# Mutating a minibinder against a Marinobacter SOS cell division inhibitor

The starting design was a 93-residue helical minibinder directed at the SOS cell division inhibitor from Marinobacter, possibly a single domain of that protein. All structures and outcomes here were computed, not measured.

Target sequence: MANPENLLSDLDQLQDELALALDNQDWERLGQLNARVRPTVEPLMAELEQGRLDATLVRERLEALNRFVAEADAAAVKARDEAKASLKGVSQNRNAAKTYQNVSSNRQR

Starting binder: NEDEKEKELKKYILILELIYQKKLIKIALSAANKGKLKGWKKAAERLEEVFKEAVKILIKKYKRKKDEDDGEDDKKAEKKIAKILIKFLKEVD

The two are predicted to dock like this:
Amino acid sequence: MANPENLLSDLDQLQDELALALDNQDWERLGQLNARVRPTVEPLMAELEQGRLDATLVRERLEALNRFVAEADAAAVKARDEAKASLKGVSQNRNAAKTYQNVSSNRQR
Amino acid sequence: NEDEKEKELKKYILILELIYQKKLIKIALSAANKGKLKGWKKAAERLEEVFKEAVKILIKKYKRKKDEDDGEDDKKAEKKIAKILIKFLKEVD
């Protein structure tokens, strides 16, 4: 059985790695770290359910994750929109016919 | 160009992952706040199933547009992503 203090430390370390990845705009790393969130949170919830872990300690960390994910989501959307604007400039030169066909297909709605 | 289209797909997947993570954290937080911890794992499993299916649909639609008429790529992909996101929001209510 994992020590609850170790489980809390694992989540704290994951939070630090998530924050660093977002600060560096390392989207690939952020995606890799996201896969670890549920496996890290799940045993904490199990300990809480069994009464072996203070709910305040878990709640504080979940609130921090909630704030982080809202920030990360906004940053990812912004980064996608900036990349999409850049691609339109390049694609318009290369894909003028594609833009024309896209308009024609919409008229079929 | 192919490399740039793949980077855009990865960013859509990341946005979907973040929405999944936000909802996962909210159901865990609700369970912790209310002391009603029974069922949170089942809800998390269902949420993850929906997320994985949404990712499969997104990838399939993106690859299908690549092999078909490119004239609808951006607009159709955006509509599909919006529909997937709306579905996520409804399932976590």

The binder's first helix supplied most of the interface, running from target L87 and R80, past W27 and V69, to L62 and R59. A loop and the second helix met target R38, E42, M45, L48 and E49. Each variant was built from, and compared with, the best design so far: the incumbent. Mutations always refer to the binder.

## L14→T and E72→H

The predicted effect of L14→T with E72→H on binding was detrimental. In the first helix, L14 had rested against target W27 and L30. Threonine instead hydrogen-bonded to the W27 backbone, and the binder shifted, pulling its I15 away from target A76 and V77. Position 72, in the third helix, made no lasting contact either way, so the lost hydrophobic bulk at 14 was the likelier cause.

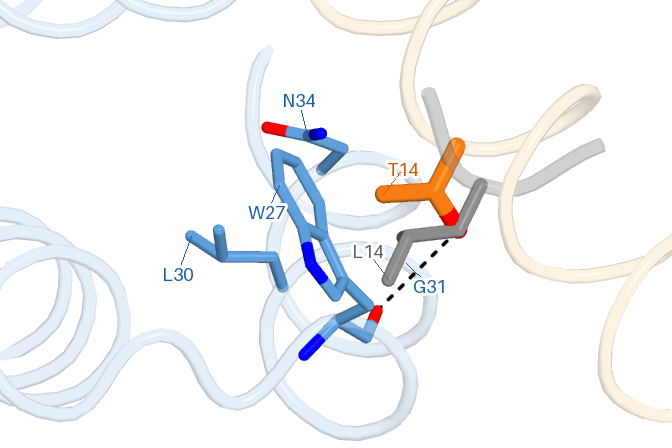
L14→T near target W27 and L30, with the old binder laid onto the new pose; the old side chain is gray, the new orange and target residues blue. In every panel, a dashed line is a polar contact in that particular model; the discussion ignores those that don't recur across predictions.

## K11→L and Y12→S

With K11→L and Y12→S, the predicted change in binding was an increase. Both first-helix residues had leaned on target R80. Leucine kept that contact and added target W27 and A79, while serine only grazed R80. Binder K5, K7 and E8 also gained contacts with target L87, A83 and R80, respectively. A nonpolar side chain plausibly suited the tryptophan and alanine better than lysine, though neither mutation was tested alone. This variant became the incumbent.

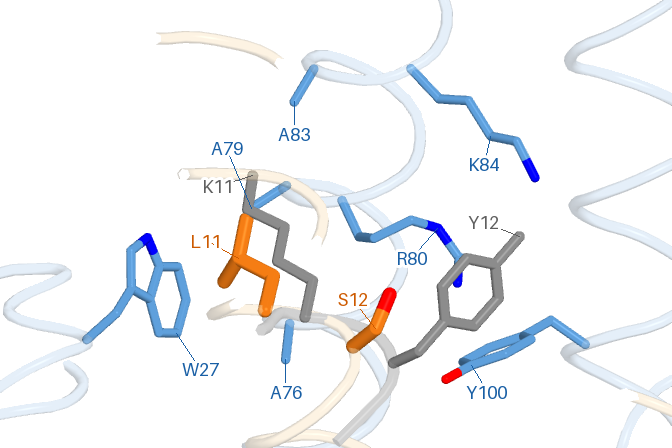
K11→L and Y12→S beside target W27, A79, R80 and A83.

## L14→P and I19→F

The variant carrying L14→P and I19→F was modelled to bind less tightly than the incumbent. Proline still met target W27 but not L30, and first-helix position 19 had no persistent contact before or after. Proline offers less reach than leucine and lacks the backbone hydrogen a helix needs, so it may have harmed both packing and helical shape.

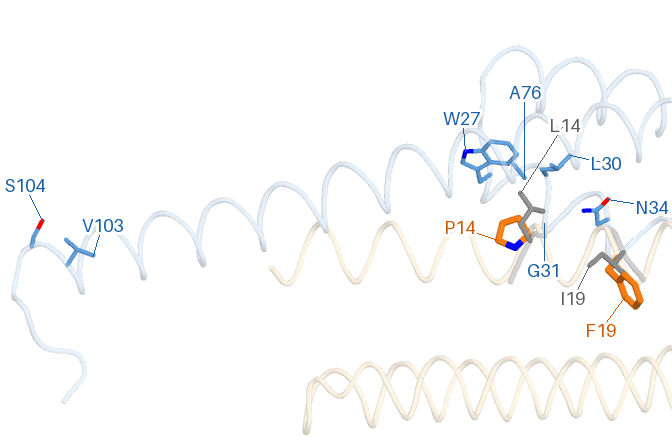
L14→P and I19→F, with target W27, L30 and A76.

## A32→I and L37→Y

One would expect the A32→I, L37→Y variant to bind more tightly than the incumbent. Late in the first helix, alanine had only brushed the target, whereas isoleucine settled against target M45, L48, V58 and R59. In the loop, tyrosine retained leucine's contacts with target L48 and E49 and added M45.

Better filling of this largely hydrophobic patch probably outweighed the loss of contacts between binder K22 and target V69, and binder A28 and target L62. Both mutations entered the new incumbent, their separate contributions unresolved.

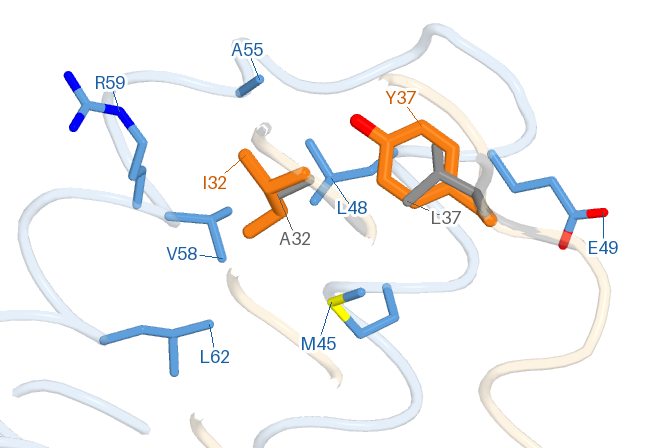
A32→I and L37→Y among target M45, L48, E49, V58 and R59.

## W40→R and G71→D

Predicted affinity following W40→R and G71→D turned out lower. In the second helix, W40 had covered target V41, E42 and M45; arginine found no stable partner. Salt bridges from binder K41 to target E42 and binder E45 to target R38 also vanished. Third-helix D71 skimmed target K88, where glycine had made no contact. Either mutation could have been responsible.

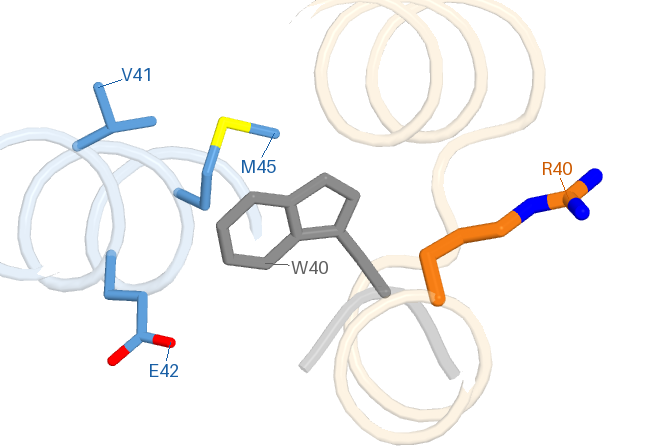
W40→R beside target V41, E42 and M45.

## E4→L and E45→D

The computed effect of E4→L with E45→D was roughly neutral, so the incumbent stayed. Near the binder's N-terminus, leucine added target S86 to the existing L87 contact. In the second helix, the shorter aspartate preserved the salt bridge to target R38 but gave up glutamate's packing against it. Binder K41 lost its salt bridge without an evident net cost.

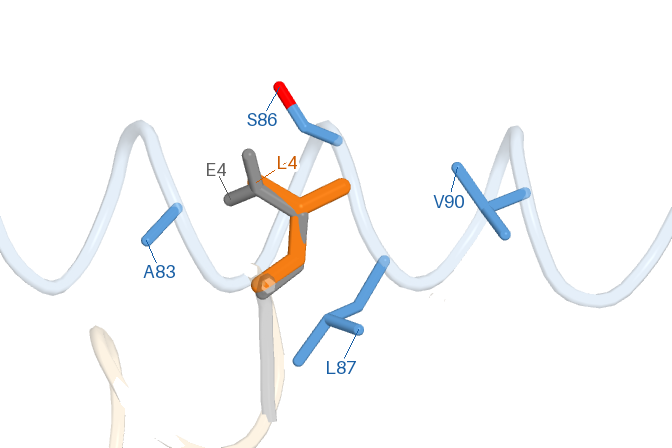
E4→L near target A83, S86 and L87.

## I15→L and E48→Q

For I15→L with E48→Q, no clear change in binding was predicted. In the first helix, leucine met target A76, V77 and R80 just as isoleucine had. In the second, glutamine replaced a salt bridge to target R38 with a hydrogen bond. Both conservative swaps preserved their partners, which may explain the tolerance.

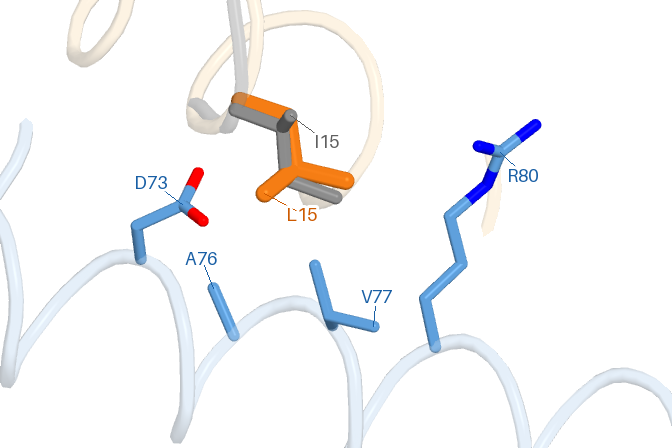
I15→L against target A76, V77 and R80.

## S12→G and L24→V

The complex with the S12→G, L24→V variant was modelled as about as tight as the incumbent's. Glycine, like serine, lay at the fringe of target R80. Farther along the first helix, valine fell short of target R38, which leucine had reached, but a new hydrogen bond from binder Y20 to R38 perhaps compensated. Binder L14 also lost target L30, suggesting that this contact alone was not decisive.

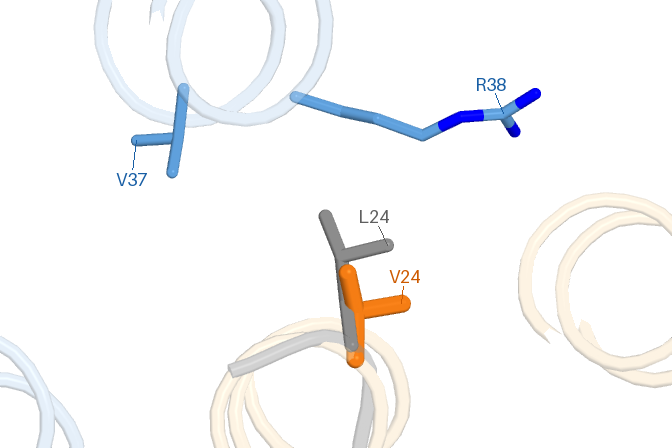
L24→V beside target V37 and R38.

## L18→E and I25→L

One would expect L18→E with I25→L to leave binding much as it was. Midway along the first helix, glutamate kept target A72 and D73, lost V69 and hydrogen-bonded to N34. Leucine at 25 held target L65 and N66 but released L62. New contacts from binder Q21 to target V69 and binder L11 to target A76 may have helped offset the lost packing.

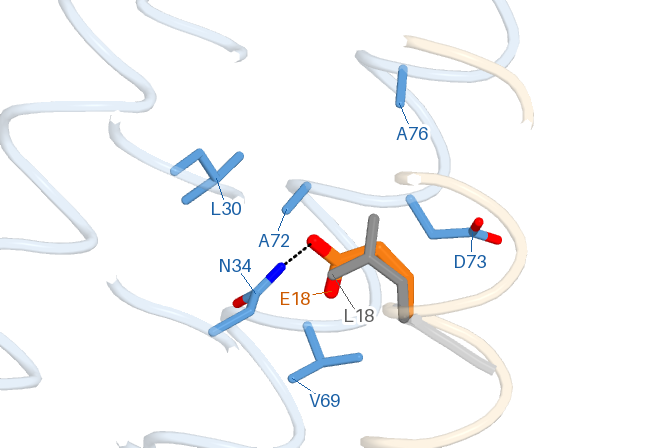
L18→E among target N34, V69, A72 and D73.

## W40→R and E48→Y

Computed affinity after W40→R and E48→Y was essentially unchanged. This time R40 formed salt bridges with target E42 and E49 and lay against M45, a sensible arrangement for a long, positive side chain. Tyrosine at 48 hardly reached target R38, and the salt bridges of binder K41, E45 and E48 all disappeared. Arginine at 40 was therefore not necessarily harmful; its effect seemed to depend on context.

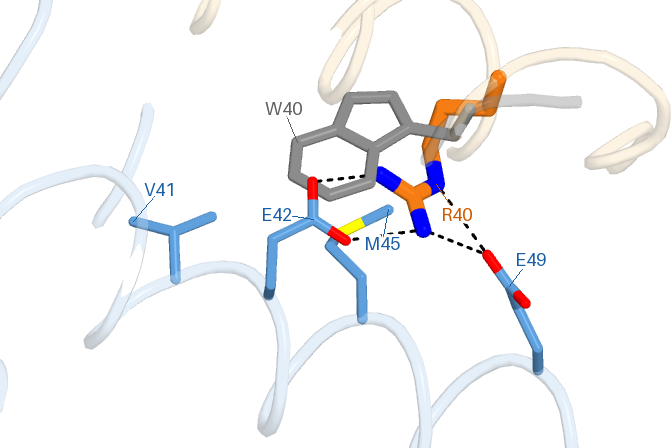
W40→R with target V41, E42, M45 and E49.

## E4→A and E17→F

The predicted effect of E4→A with E17→F was about neutral. Alanine still reached target L87. In the first helix, phenylalanine spread over target G31, N34 and A35, where glutamate had only skirted G31 and N34. Binder K41 meanwhile lost target E42. The added aromatic surface brought no net benefit.

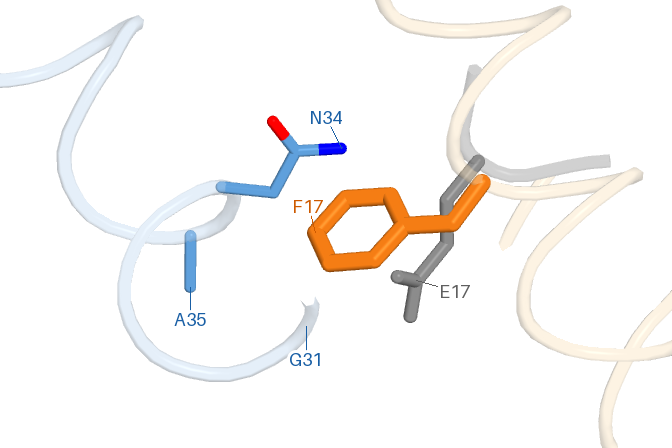
E17→F over target G31, N34 and A35.

## K5→R and I32→V

With K5→R and I32→V, the modelled change in binding was negligible. Early in the first helix, arginine loosened lysine's contact with target L87. Valine at 32 kept target M45 and R59, trading L48 and V58 for A55, while binder K22 and A28 recovered their contacts with target V69 and L62. A slightly smaller branched side chain apparently fitted the patch too.

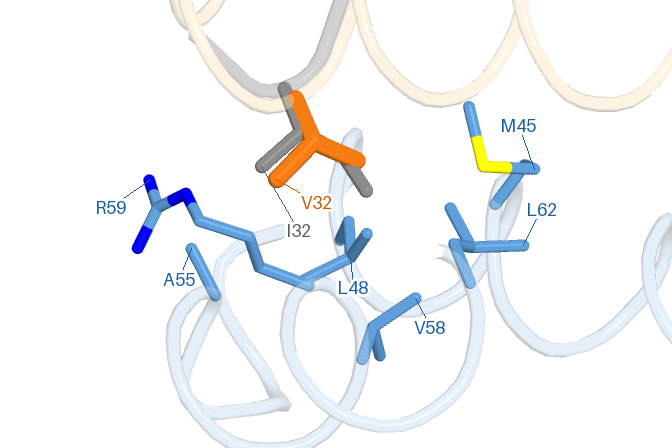
I32→V among target M45, L48, A55, V58 and R59.

## I15→V and W40→S

The I15→V, W40→S variant was predicted to hold the target about as tightly as the incumbent. Valine retained target A76 and V77 but not R80, and serine surrendered all of tryptophan's contacts. Binder Q21 gained target V69, while binder E8, L24 and K41 lost contacts. These changes did not explain the even result, which suggested that W40 was dispensable despite its size.

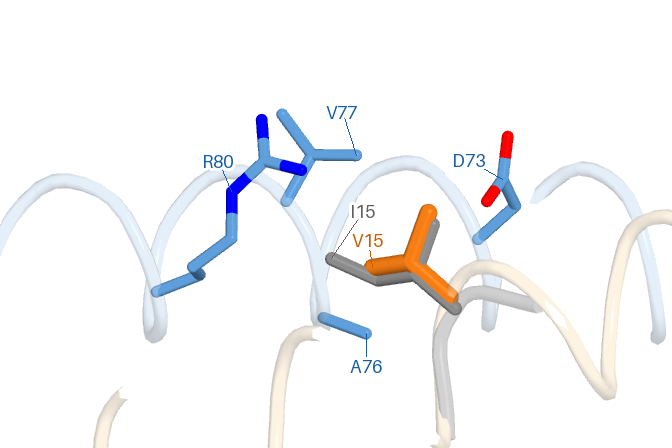
I15→V near target A76, V77 and R80.

## L11→V and Y20→A

One would expect the L11→V, Y20→A variant to bind more weakly than the incumbent. Valine kept target W27 and R80 but exchanged A79 for A76, and binder K5 and K7 came away from target L87 and A83. First-helix alanine 20 lost tyrosine's faint contact with target R38. Valine's shorter reach and lower helix propensity may have unsettled the N-terminal end, although Y20→A could also have contributed.

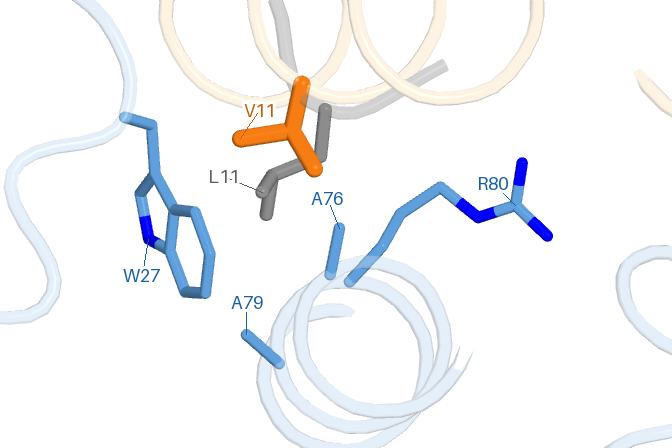
L11→V beside target W27, A76, A79 and R80.

## E4→Y and E17→K

Predicted affinity following E4→Y and E17→K turned out about the same. Tyrosine added target S86 alongside L87. Lysine drew closer than glutamate to target G31 and N34, hydrogen-bonding to the G31 backbone. With even a charge reversal at 17 making little difference, both positions appeared permissive.

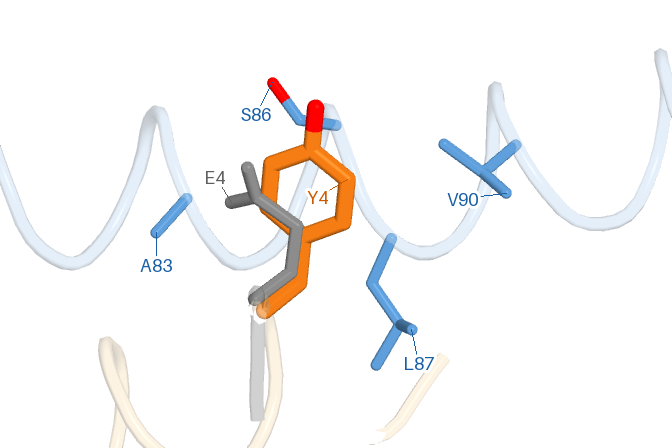
E4→Y near target A83, S86 and L87.

## E4→I and Y37→T

The modelled effect of E4→I with Y37→T was close to neutral. Isoleucine touched target A83 as well as L87, while binder K7 lost A83. In the loop, threonine kept target M45 but not L48 or E49. Binder K38 took up E49 and binder K22 regained target V69, perhaps making up for the missing ring.

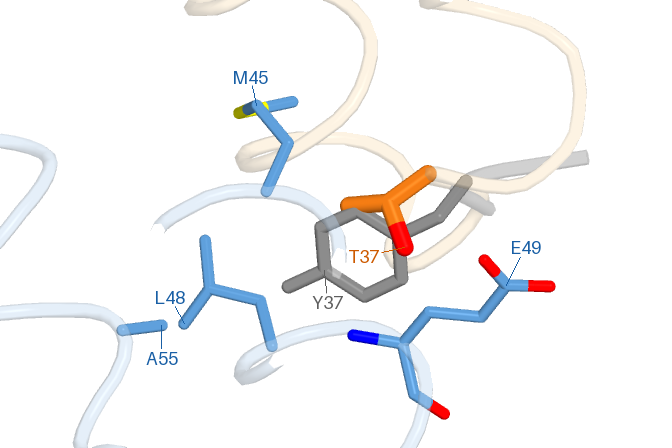
Y37→T beside target M45, L48 and E49.

## The resulting design

The best design overall carried K11→L, Y12→S, A32→I and L37→Y. It was predicted to bind far better than the starting design, with a confidently modelled interface.

Final binder: NEDEKEKELKLSILILELIYQKKLIKIALSAINKGKYKGWKKAAERLEEVFKEAVKILIKKYKRKKDEDDGEDDKKAEKKIAKILIKFLKEVD

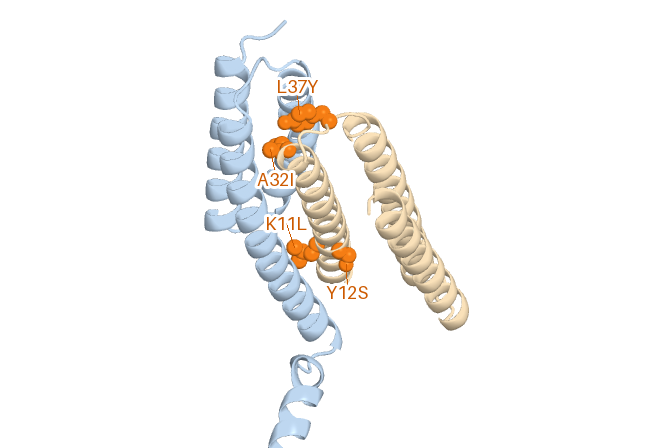
The whole final complex, with the target pale blue, the binder pale orange and side chains that differ from the start as orange spheres.

## What this target wants

The predictions favored a long first helix with hydrophobic side chains at two patches. At target W27, L30, A79 and R80, they favored leucines at binder positions 11 and 14, with isoleucine, leucine or valine at 15 facing target A76 and V77. At target M45, L48 and R59, they favored isoleucine or valine at 32. Tyrosine at 37 and serine at 12 accompanied the gains but proved replaceable in the models.

Between the patches, binder L18, Q21, I25 and L29 completed the interface, with Q21 hydrogen-bonding to the backbone of target N34. Positions 18 and 25 tolerated a joint change, while 21 and 29 went untested. Extra contacts at 4 and 17 earned no predicted gain, and neither W40 nor any single salt bridge to target R38 or E42 appeared essential.

The predictions argued against threonine or proline at 14, valine at 11 together with alanine at 20, and arginine at 40 together with aspartate at 71. Because every mutation came paired with another, these preferences remained inferences.